Engineer: The starting design is an antibody Fv: VH: QVQLVQSGAEVKKPGASVKVSCKAFGSTSTHDTMHWVRQAPGQGLEWVGWISMRSGNTNYAQKFQGRVTMTRDTSISTAYMELSRLRSDDTAVYYCARNDVFINAFDIWGQGTMVTVSS VL: DIQMTQSPSSVSASVGDRVTIACRASESIIKELNWYQQRPGKAPQLLIYATSNLQSGVPSRFSGSGSGTDFTLTINSLQPEDFATYYCQQDLDDVYTFGGGTKLEIK
Its target is tubulin-specific chaperone A from Saccharomycetaceae: MAPTQLDIKVKALKRLTKEEGYYQQELKDQEAHVAKLKEDKSVDPYDLKKQEEVLDDTKRLLPTLYEKIREFKEDLEQFLKTYQGTEDVSDARSAITSAQELLDSK

The two are predicted to dock like this:
């Protein structure tokens, strides 16, 4: 069965909130790696700098991701205000709640 | 900055398979994805699928499910697209393109690989 | 899948003209729309991402607007180098659908 507009919006929001979790784990791993390299006096300074750039990439991505999560959440909320179809909306409301809790924690 | 270099042109018979490579040079984010897009002669762009260079996860356009396989070798920064059971309407230029995770758009494209399927 | 419809399929215009190209999505894509330029014999190049943000190096005569289902690309003062085919693309979901393209010919 082809995806509905509700399905598309819910999946899009859930994908973004799942990606946030992946980036947070990546950030933790990268922070630990950079810290270890800084303690190792045999490390090539160029290699350390490259790893610091990777860490900075992940840090800079997070604000952009949160802006998109807010935008997709608000779009889904607006969609539900006028929704008159027969699909179960519980997944949509759960996705909205999860996204809002995530945004409130930042 | 980042450059994508693809393998050379291929001529294949119907029923065969083709594997196109795309090697990335330069600095990339670990979160970028590599996409494949084809263009038949005189036609528009058609999205084939993507692969995550980090995880190897893939997503394929429904039209190509079952015939396309995307892989990557992170040690040489190379993505691959294999298309099987070729038919004449698979004749096209196949592009790889980097999706920049910061802007979510294809900002770097390979030069294209012509795949010709003829009897 | 979300379908992307471009219009017109081709347009002929003079240097200095304003040209507008339309792109319509079958479902709302919020602002998740990109524009690409493809010159003859070349790979596509990114012009605009997220509806209205110009990629680095793109001339300011290009602009994008729209939201939801209806989007436009505008070239305010057409130059000879703008002879190309233009494609819209949605990136809302994991399926990155292109429009059919609009060929711009310079009179």
């Amino acid at each position: 069965m082809a995806p509905t507009q509700l399905d598309i919006k819910v999946k899009a929001l859930k994908r973004l909130t799942k990606e946030e979790g992946y980036y947070q784990q990546e950030l933790k791993d990268q922070e630990a790696h950079v810290a270890k390299l800084k303690e190792d006096k045999s490390v090539d300074p160029y290699d350390l700098k490259k790893q610091e750039e990777v860490l900075d990439d992940t840090k800079r991505l997070l604000p952009t991701l949160y802006e998109k999560i807010r935008e997709f959440k608000e779009d889904l909320e607006q969609f539900l205000k006028t929704y008159q179809g027969t699909e179960d909306v519980s997944d949509a409301r759960s996705a909205i709640t999860s996204a809002q809790e995530l945004l409130d924690s930042k | 900055q980042v450059q994508l270099v693809q393998s050379g042109a291929e001529v294949k018979k119907p029923g065969a398979s083709v594997k196109v490579s795309c090697k990335a040079f330069g600095s990339t984010s670990t979160h970028d994805t590599m996409h494949w897009v084809r263009q038949a002669p005189g036609q528009g762009l058609e999205w084939v699928g993507w692969i995550s260079m980090r995880s190897g996860n893939t997503n394929y356009a429904q039209k190509f499910q079952g015939r396309v396989t995307m892989t990557r070798d992170t040690s040489i920064s190379t993505a691959y697209m294999e298309l099987s059971r070729l038919r004449s309407d698979d004749t096209a230029v196949y592009y790889c393109a980097r999706n920049d995770v910061f802007i979510n758009a294809f900002d770097i494209w390979g030069q294209g690989t012509m795949v010709t399927v003829s009897s | 899948d979300i379908q992307m419809t471009q219009s017109p399929s081709s347009v002929s215009a003079s240097v200095g003209d304003r040209v507008t190209i339309a792109c319509r999505a079958s479902e709302s894509i919020i602002k998740e729309l990109n524009w690409y330029q493809q010159r003859p014999g070349k790979a596509p190049q990114l012009l605009i991402y997220a509806t209205s943000n110009l990629q680095s190096g793109v001339p300011s005569r290009f602009s994008g607007s729209g939201s939801g289902t209806d989007f436009t690309l505008t070239i305010n003062s057409l130059q000879p180098e703008d002879f190309a085919t233009y494609y819209c693309q949605q990136d809302l979901d994991d399926v990155y659908t292109f429009g059919g393209g609009t060929k711009l010919e310079i009179k």
How does the design sit?

Analyst: All structures and binding outcomes here are computed, with no experiment behind them. Numbering runs sequentially along each chain.

The Fv lies across the target's helices. Heavy-chain H31, V101 and F102 gather around target L61, and heavy-chain R54 pairs with target E26. Light-chain I30, E32 and L92 meet target F72, while light-chain E32 and D94 form salt bridges with target K68 and R15, respectively.

Engineer: Heavy-chain S52, in CDR-H2, has no steady target contact. Does binding rise after S to K at position 52?

Analyst: Yes, predicted binding rises. The lysine forms a salt bridge with target E19, probably supplying reach and charge that serine lacks. This becomes the parent sequence, the best so far and the basis for comparison.

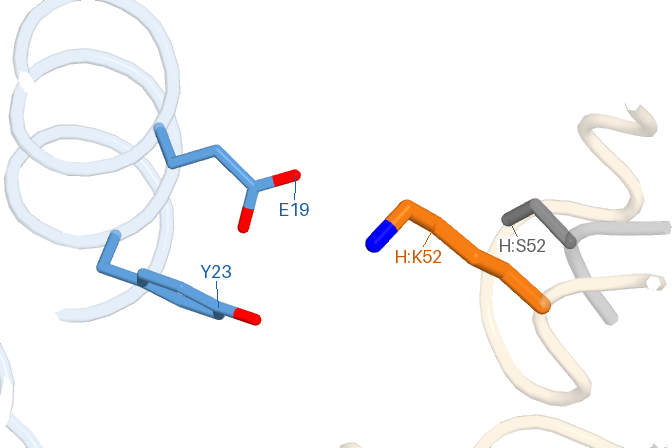
Heavy-chain S to K at position 52, with the old side chain gray, the new one orange, and target E19 and Y23 blue. Each close-up shows one of several predicted models, with close polar atoms joined by dashes; the text counts only contacts that most of the models share.

Engineer: Heavy-chain V101, in CDR-H3, rests against target L61. Is V to M at position 101 an upgrade?

Analyst: No, it's a predicted downgrade. Methionine keeps target L61 and also reaches target Y23, but a longer, more flexible side chain may cost more to accommodate than that contact returns. Valine stays.

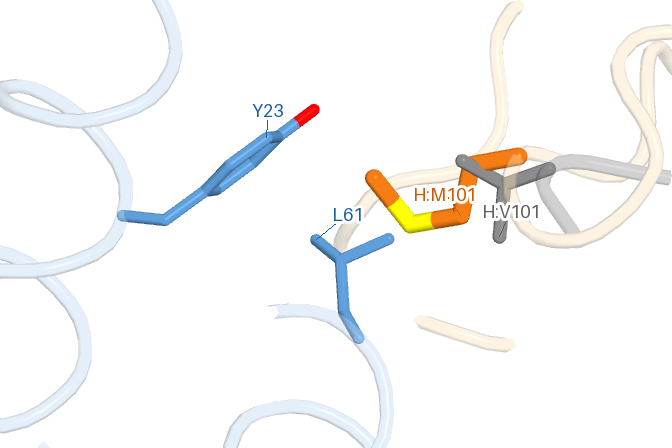
Heavy-chain V to M at position 101, with target Y23 and L61.

Engineer: Light-chain I30, in CDR-L1, lies against target E71, F72 and D75. Which way does affinity move with I to F at position 30?

Analyst: Downward, in the prediction. Phenylalanine retains target F72 and D75 but loses E71, suggesting that a flat ring fits this patch less well than branched isoleucine.

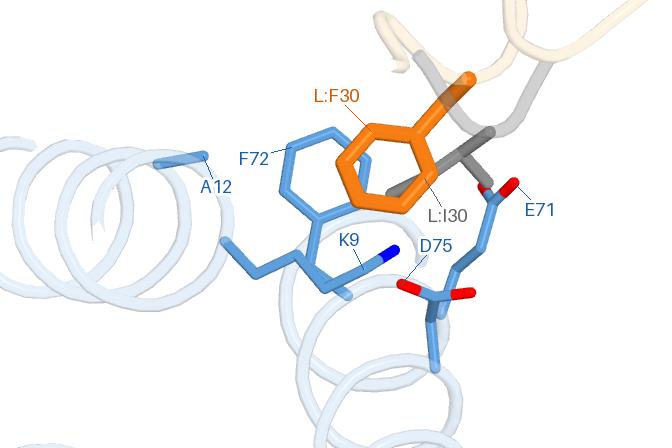
Light-chain I to F at position 30, with target E71, F72 and D75.

Engineer: Light-chain K31, also in CDR-L1, grazes target E71. Compared with the parent sequence, does K to H at position 31 improve binding?

Analyst: No, predicted binding declines sharply, and the variant cannot be placed reliably on the target. Lysine's positive charge may matter near this acidic patch, though so faint a contact hardly explains so large a loss.

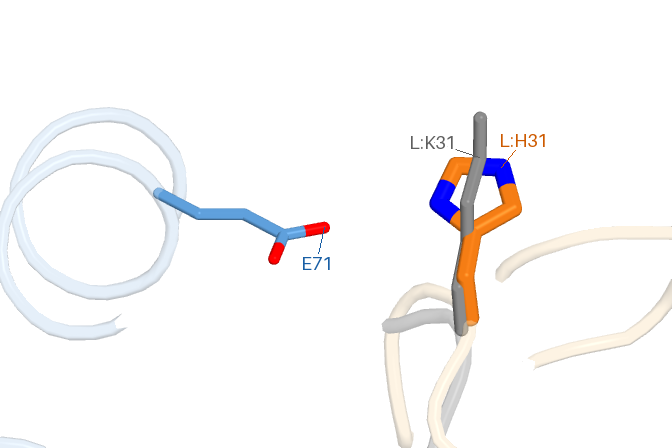
Light-chain K to H at position 31, overlaid on the earlier pose beside target E71.

Engineer: Heavy-chain R54, in CDR-H2, leans on target E26 and forms a salt bridge with it. Does binding rise after R to Y at position 54?

Analyst: No, computed binding falls. Tyrosine still touches target E26 but cannot pair with its charge, which is the likely cost. Heavy-chain H31 gains packing against target D57 and T58, apparently too little to compensate.

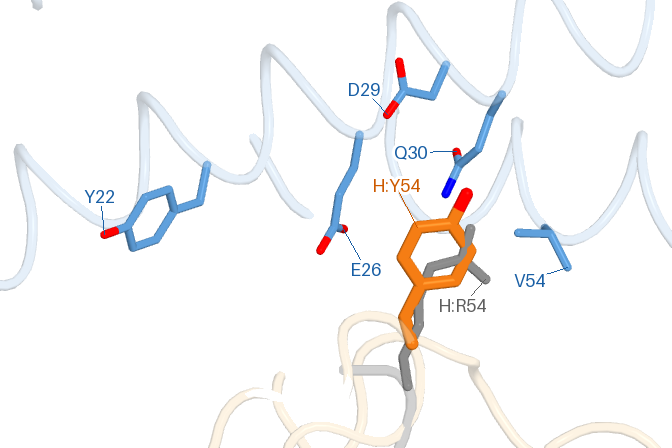
Heavy-chain R to Y at position 54, with target Y22, E26 and Q30.

Engineer: Heavy-chain K52 has its salt bridge to target E19. Is K to Y at position 52 an upgrade over the parent sequence?

Analyst: No, it's a large predicted downgrade, with no dependable bound arrangement. Losing the charge probably hurts, and the rigid ring may also be hard to fit. Lysine stays.

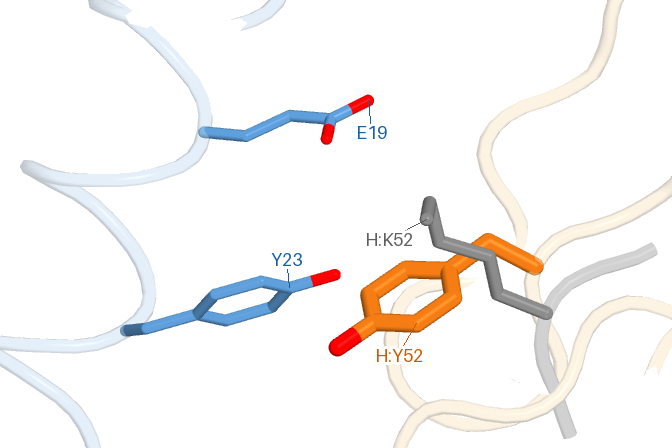
Heavy-chain K to Y at position 52, with target E19 and Y23.

Engineer: Heavy-chain S55, in CDR-H2, only brushes target Y22. Where does affinity go with S to N at position 55?

Analyst: Predicted affinity goes strongly upward. Asparagine hydrogen-bonds to target Y22, plausibly because its amide reaches farther than serine's hydroxyl. Heavy-chain K52 gains a hydrogen bond to target Y23 and heavy-chain H31 settles against target T58, while light-chain D94 loses its salt bridge to target R15. The benefit may therefore involve a wider adjustment. This mutation joins the parent sequence.

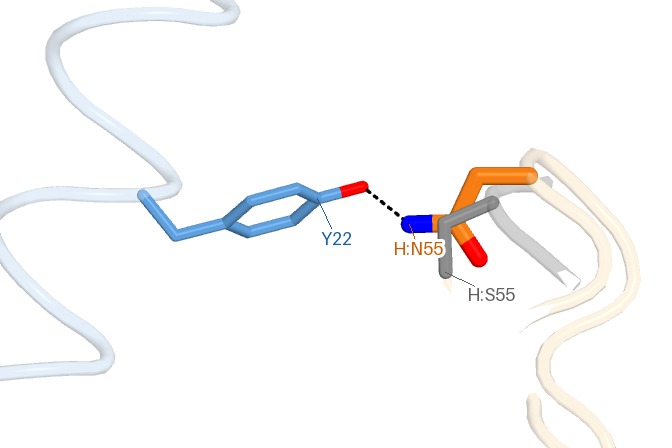
Heavy-chain S to N at position 55, with target Y22.

Engineer: Heavy-chain N55 now holds that hydrogen bond to target Y22. Does N to E at position 55 improve binding over the parent sequence?

Analyst: No, modelled binding declines steeply. Glutamate both hydrogen-bonds to target Y22 and packs against it, and the salt bridge from light-chain D94 to target R15 returns. However, heavy-chain T30 loses its hydrogen bonds and packing with target D57. A bond to the tyrosine is evidently not enough, and negative charge near the target's acidic residues may unsettle the neighboring loop.

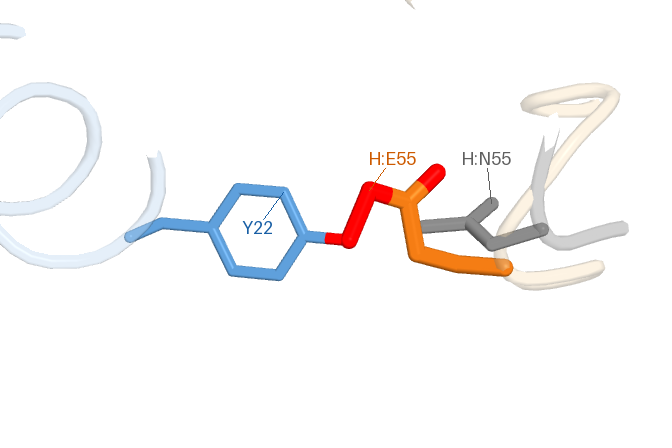
Heavy-chain N to E at position 55, with target Y22.

Engineer: Light-chain D93, in CDR-L3, makes only glancing contact with target R15. Does binding rise after D to R at position 93?

Analyst: No, it is predicted to fall a long way, and no trustworthy pose emerges. Reversing the charge beside the target's arginine may turn attraction into repulsion.

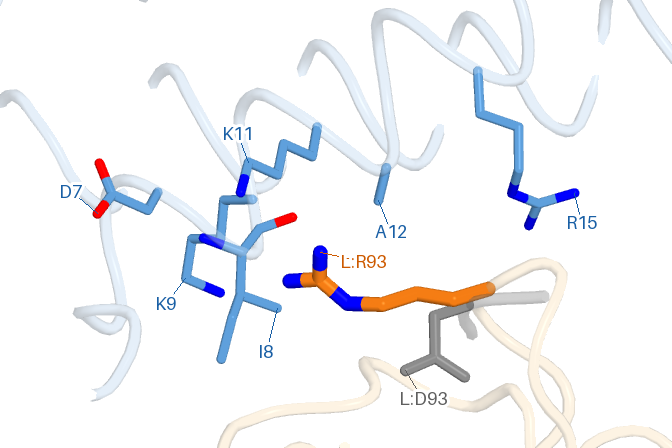
Light-chain D to R at position 93, overlaid on the earlier pose near target K11, A12 and R15.

Engineer: Heavy-chain V101 still sits against target L61. Is V to I at position 101 an upgrade?

Analyst: No, it's a major downgrade in the prediction. Isoleucine touches the same leucine, so the contacts don't explain the drop. Since methionine also fares worse, there may be little room for anything larger than valine.

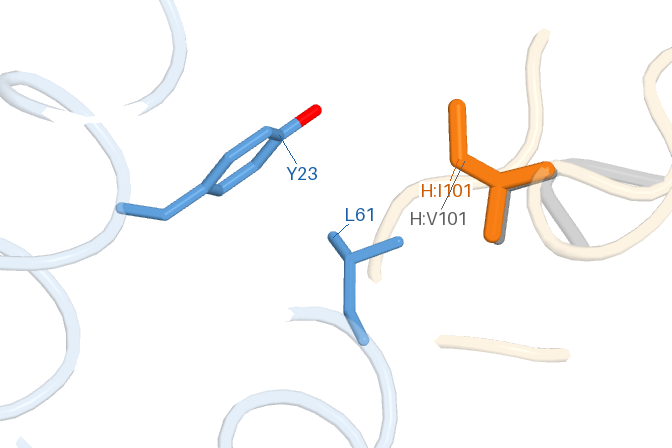
Heavy-chain V to I at position 101, with target Y23 and L61.

Engineer: In the current parent sequence, light-chain I30 contacts target F72 and D75. Which way does affinity move with I to K at position 30?

Analyst: Far downward, as computed, with no reliable placement. Lysine might seem suited to the nearby acids, but this step and the phenylalanine variant suggest that compact hydrophobic packing against target F72 matters more.

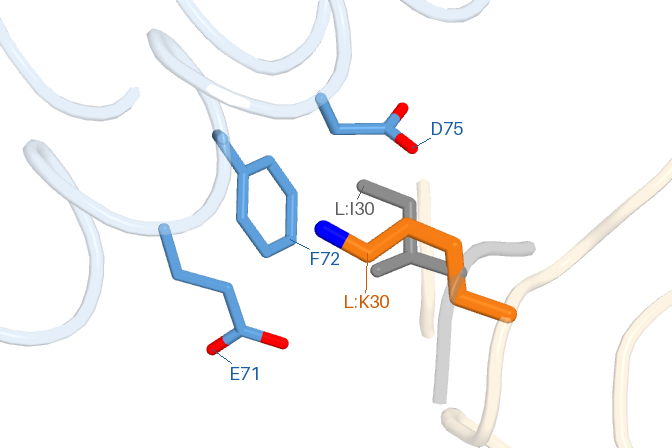
Light-chain I to K at position 30, with target E71, F72 and D75.

Engineer: Light-chain S28, in CDR-L1, hydrogen-bonds to target K9. Against the parent sequence, does S to G at position 28 improve binding?

Analyst: No, predicted binding is on a par. Glycine gives up that bond and just skims target Q5, so the bond probably contributes little. The parent sequence keeps serine.

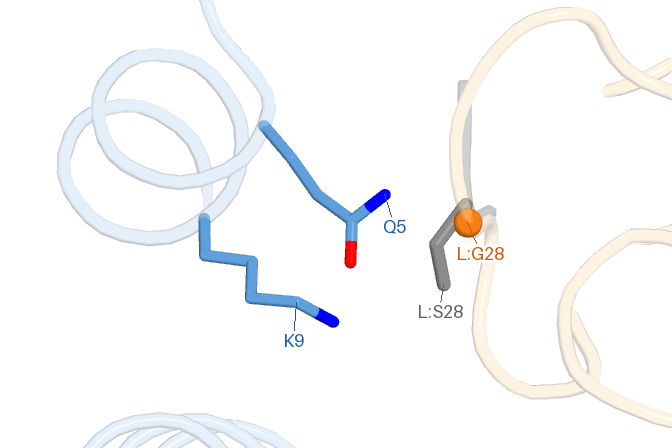
Light-chain S to G at position 28, with target Q5 and K9.

Engineer: Light-chain E32, in CDR-L1, forms a salt bridge with target K68 and touches F72, but lies near the like-charged target E71. Does binding rise after E to G at position 32?

Analyst: No, expected binding falls heavily. Glycine has no lasting target contact. Light-chain S28 and L92 also lose their hydrogen bonds to target K9 and R15, and heavy-chain T30 comes away from target V54. Glutamate's bridge and packing seem to outweigh any repulsion, and glycine may loosen the loop too.

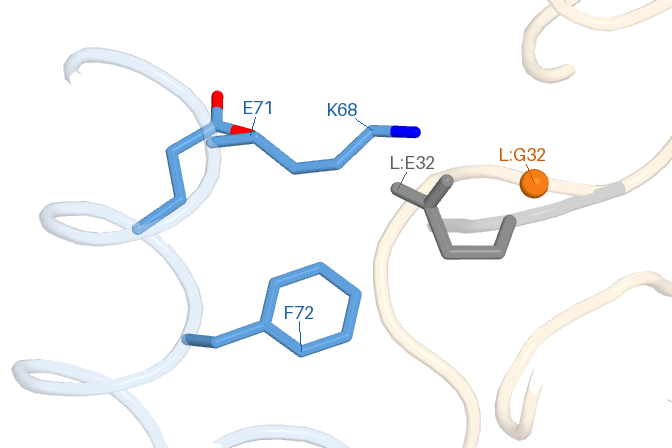
Light-chain E to G at position 32, with target K68, E71 and F72.

Engineer: Heavy-chain F102, in CDR-H3, presses against target R60 and L61. Is F to Y at position 102 an upgrade?

Analyst: No, it's a severe predicted downgrade. Tyrosine keeps both contacts and adds a hydrogen bond to the backbone of target D57, while light-chain S28 loses its bond to target K9. The new bond may not repay the cost of taking a hydroxyl out of water and fitting it in.

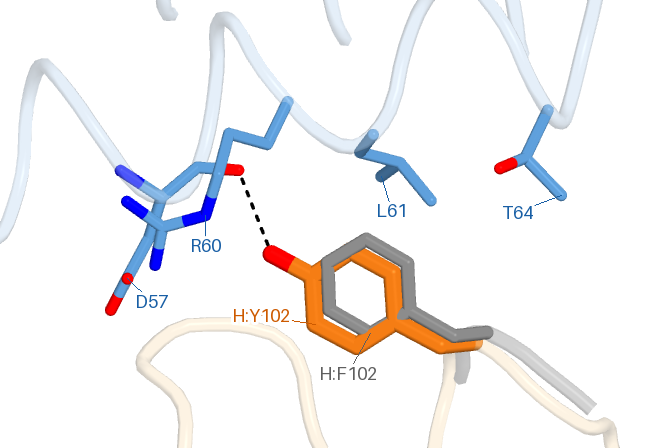
Heavy-chain F to Y at position 102, with target D57, R60 and L61.

Engineer: Light-chain D91, in CDR-L3, has marginal contact with target R15. In which direction does affinity move with D to Y at position 91?

Analyst: Upward, by prediction, and the mutation enters the parent sequence. Tyrosine only grazes target K68, so the contacts offer no clear reason. It might fill space or support the loop's shape.

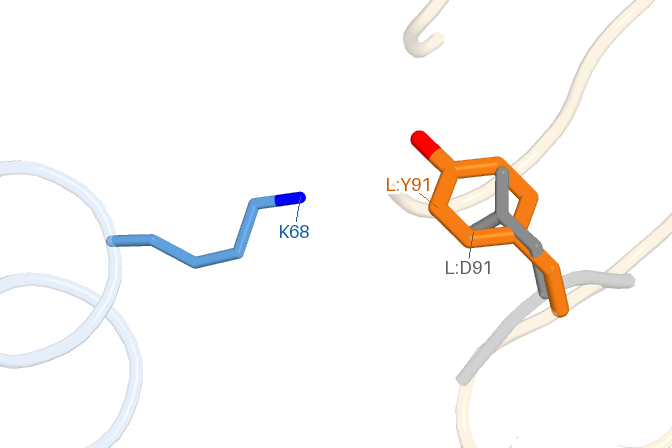
Light-chain D to Y at position 91, with target K68.

Engineer: Heavy-chain F102 still covers target R60 and L61. Compared with this parent sequence, does F to D at position 102 improve binding?

Analyst: No, computed binding declines greatly, leaving no convincing pose. Aspartate could in principle pair with target R60, but it removes the nonpolar surface facing L61. Together with the tyrosine result, this suggests the site tolerates polar groups poorly.

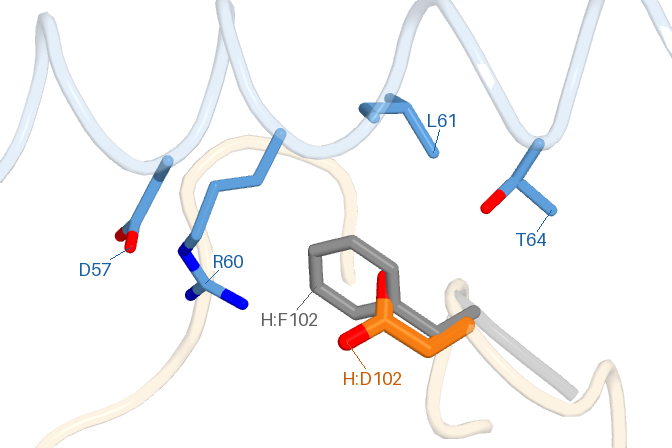
Heavy-chain F to D at position 102, overlaid on the earlier pose with target D57, R60 and L61.

Engineer: Heavy-chain R54 retains its packing and salt bridge with target E26. Does binding rise after R to F at position 54?

Analyst: No, predicted binding falls sharply. The ring rests on target E26 without a salt bridge. Heavy-chain N55 also loses its hydrogen bond to target Y22, and light-chain S28 its backbone bond to target Q5. As with tyrosine, packing seems unable to replace the positive charge.

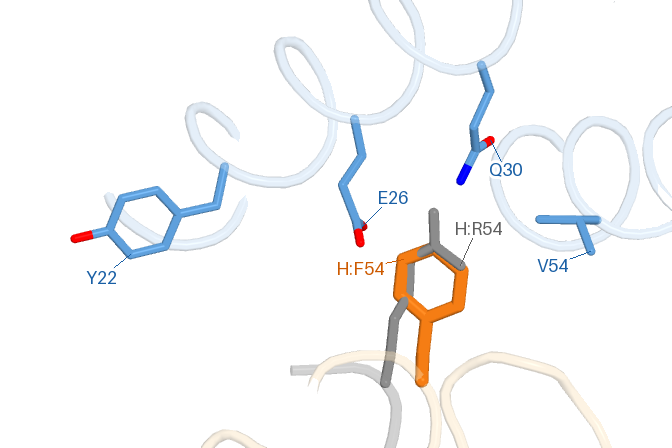
Heavy-chain R to F at position 54, with target Y22, E26 and Q30.

Engineer: Which design is best overall?

Analyst: The one combining heavy-chain S to K at position 52, heavy-chain S to N at position 55 and light-chain D to Y at position 91. It has a confidently modelled interface and is predicted to bind far better than the start: VH: QVQLVQSGAEVKKPGASVKVSCKAFGSTSTHDTMHWVRQAPGQGLEWVGWIKMRNGNTNYAQKFQGRVTMTRDTSISTAYMELSRLRSDDTAVYYCARNDVFINAFDIWGQGTMVTVSS VL: DIQMTQSPSSVSASVGDRVTIACRASESIIKELNWYQQRPGKAPQLLIYATSNLQSGVPSRFSGSGSGTDFTLTINSLQPEDFATYYCQQYLDDVYTFGGGTKLEIK

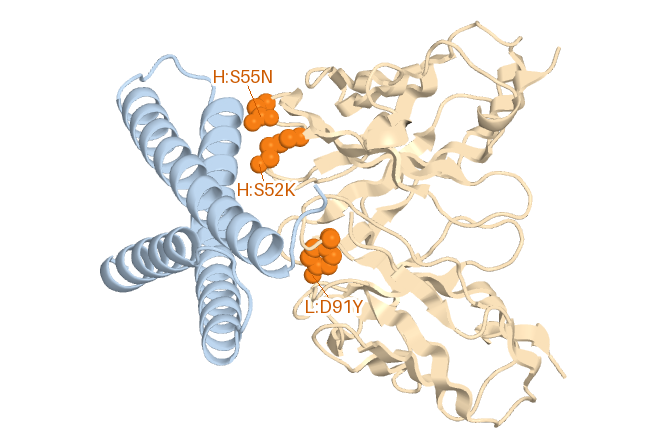
The whole final complex, with the target pale blue, the binder pale orange and side chains that differ from the start as orange spheres.

Engineer: What does this target want from a binder?

Analyst: In CDR-H2, the predictions favor positive charge and a neutral amide: heavy-chain R54 for target E26, N55 for target Y22, and K52. That lysine initially pairs with target E19, though its contact in the final design is a hydrogen bond to target Y23. Around target L61, they favor closely fitted nonpolar side chains, heavy-chain V101 and F102, with heavy-chain T30 and H31 hydrogen-bonding to target D57 and T58.

They also favor hydrophobic light-chain I30 and L92 against target F72, and acidic light-chain E32 opposite target K68. Light-chain K31, Y91 and D93 are preferred despite their slight contacts, whereas the side chain of light-chain S28 appears dispensable.

The predictions argue against enlarging heavy-chain V101, adding polarity at heavy-chain F102, replacing heavy-chain K52 or R54 with aromatics, or making heavy-chain N55 acidic. They likewise disfavor a ring or a lysine at light-chain I30, and giving up the charged residues at light-chain positions 31, 32 and 93. An extra contact alone is a poor guide, since fit and charge appear to count for more.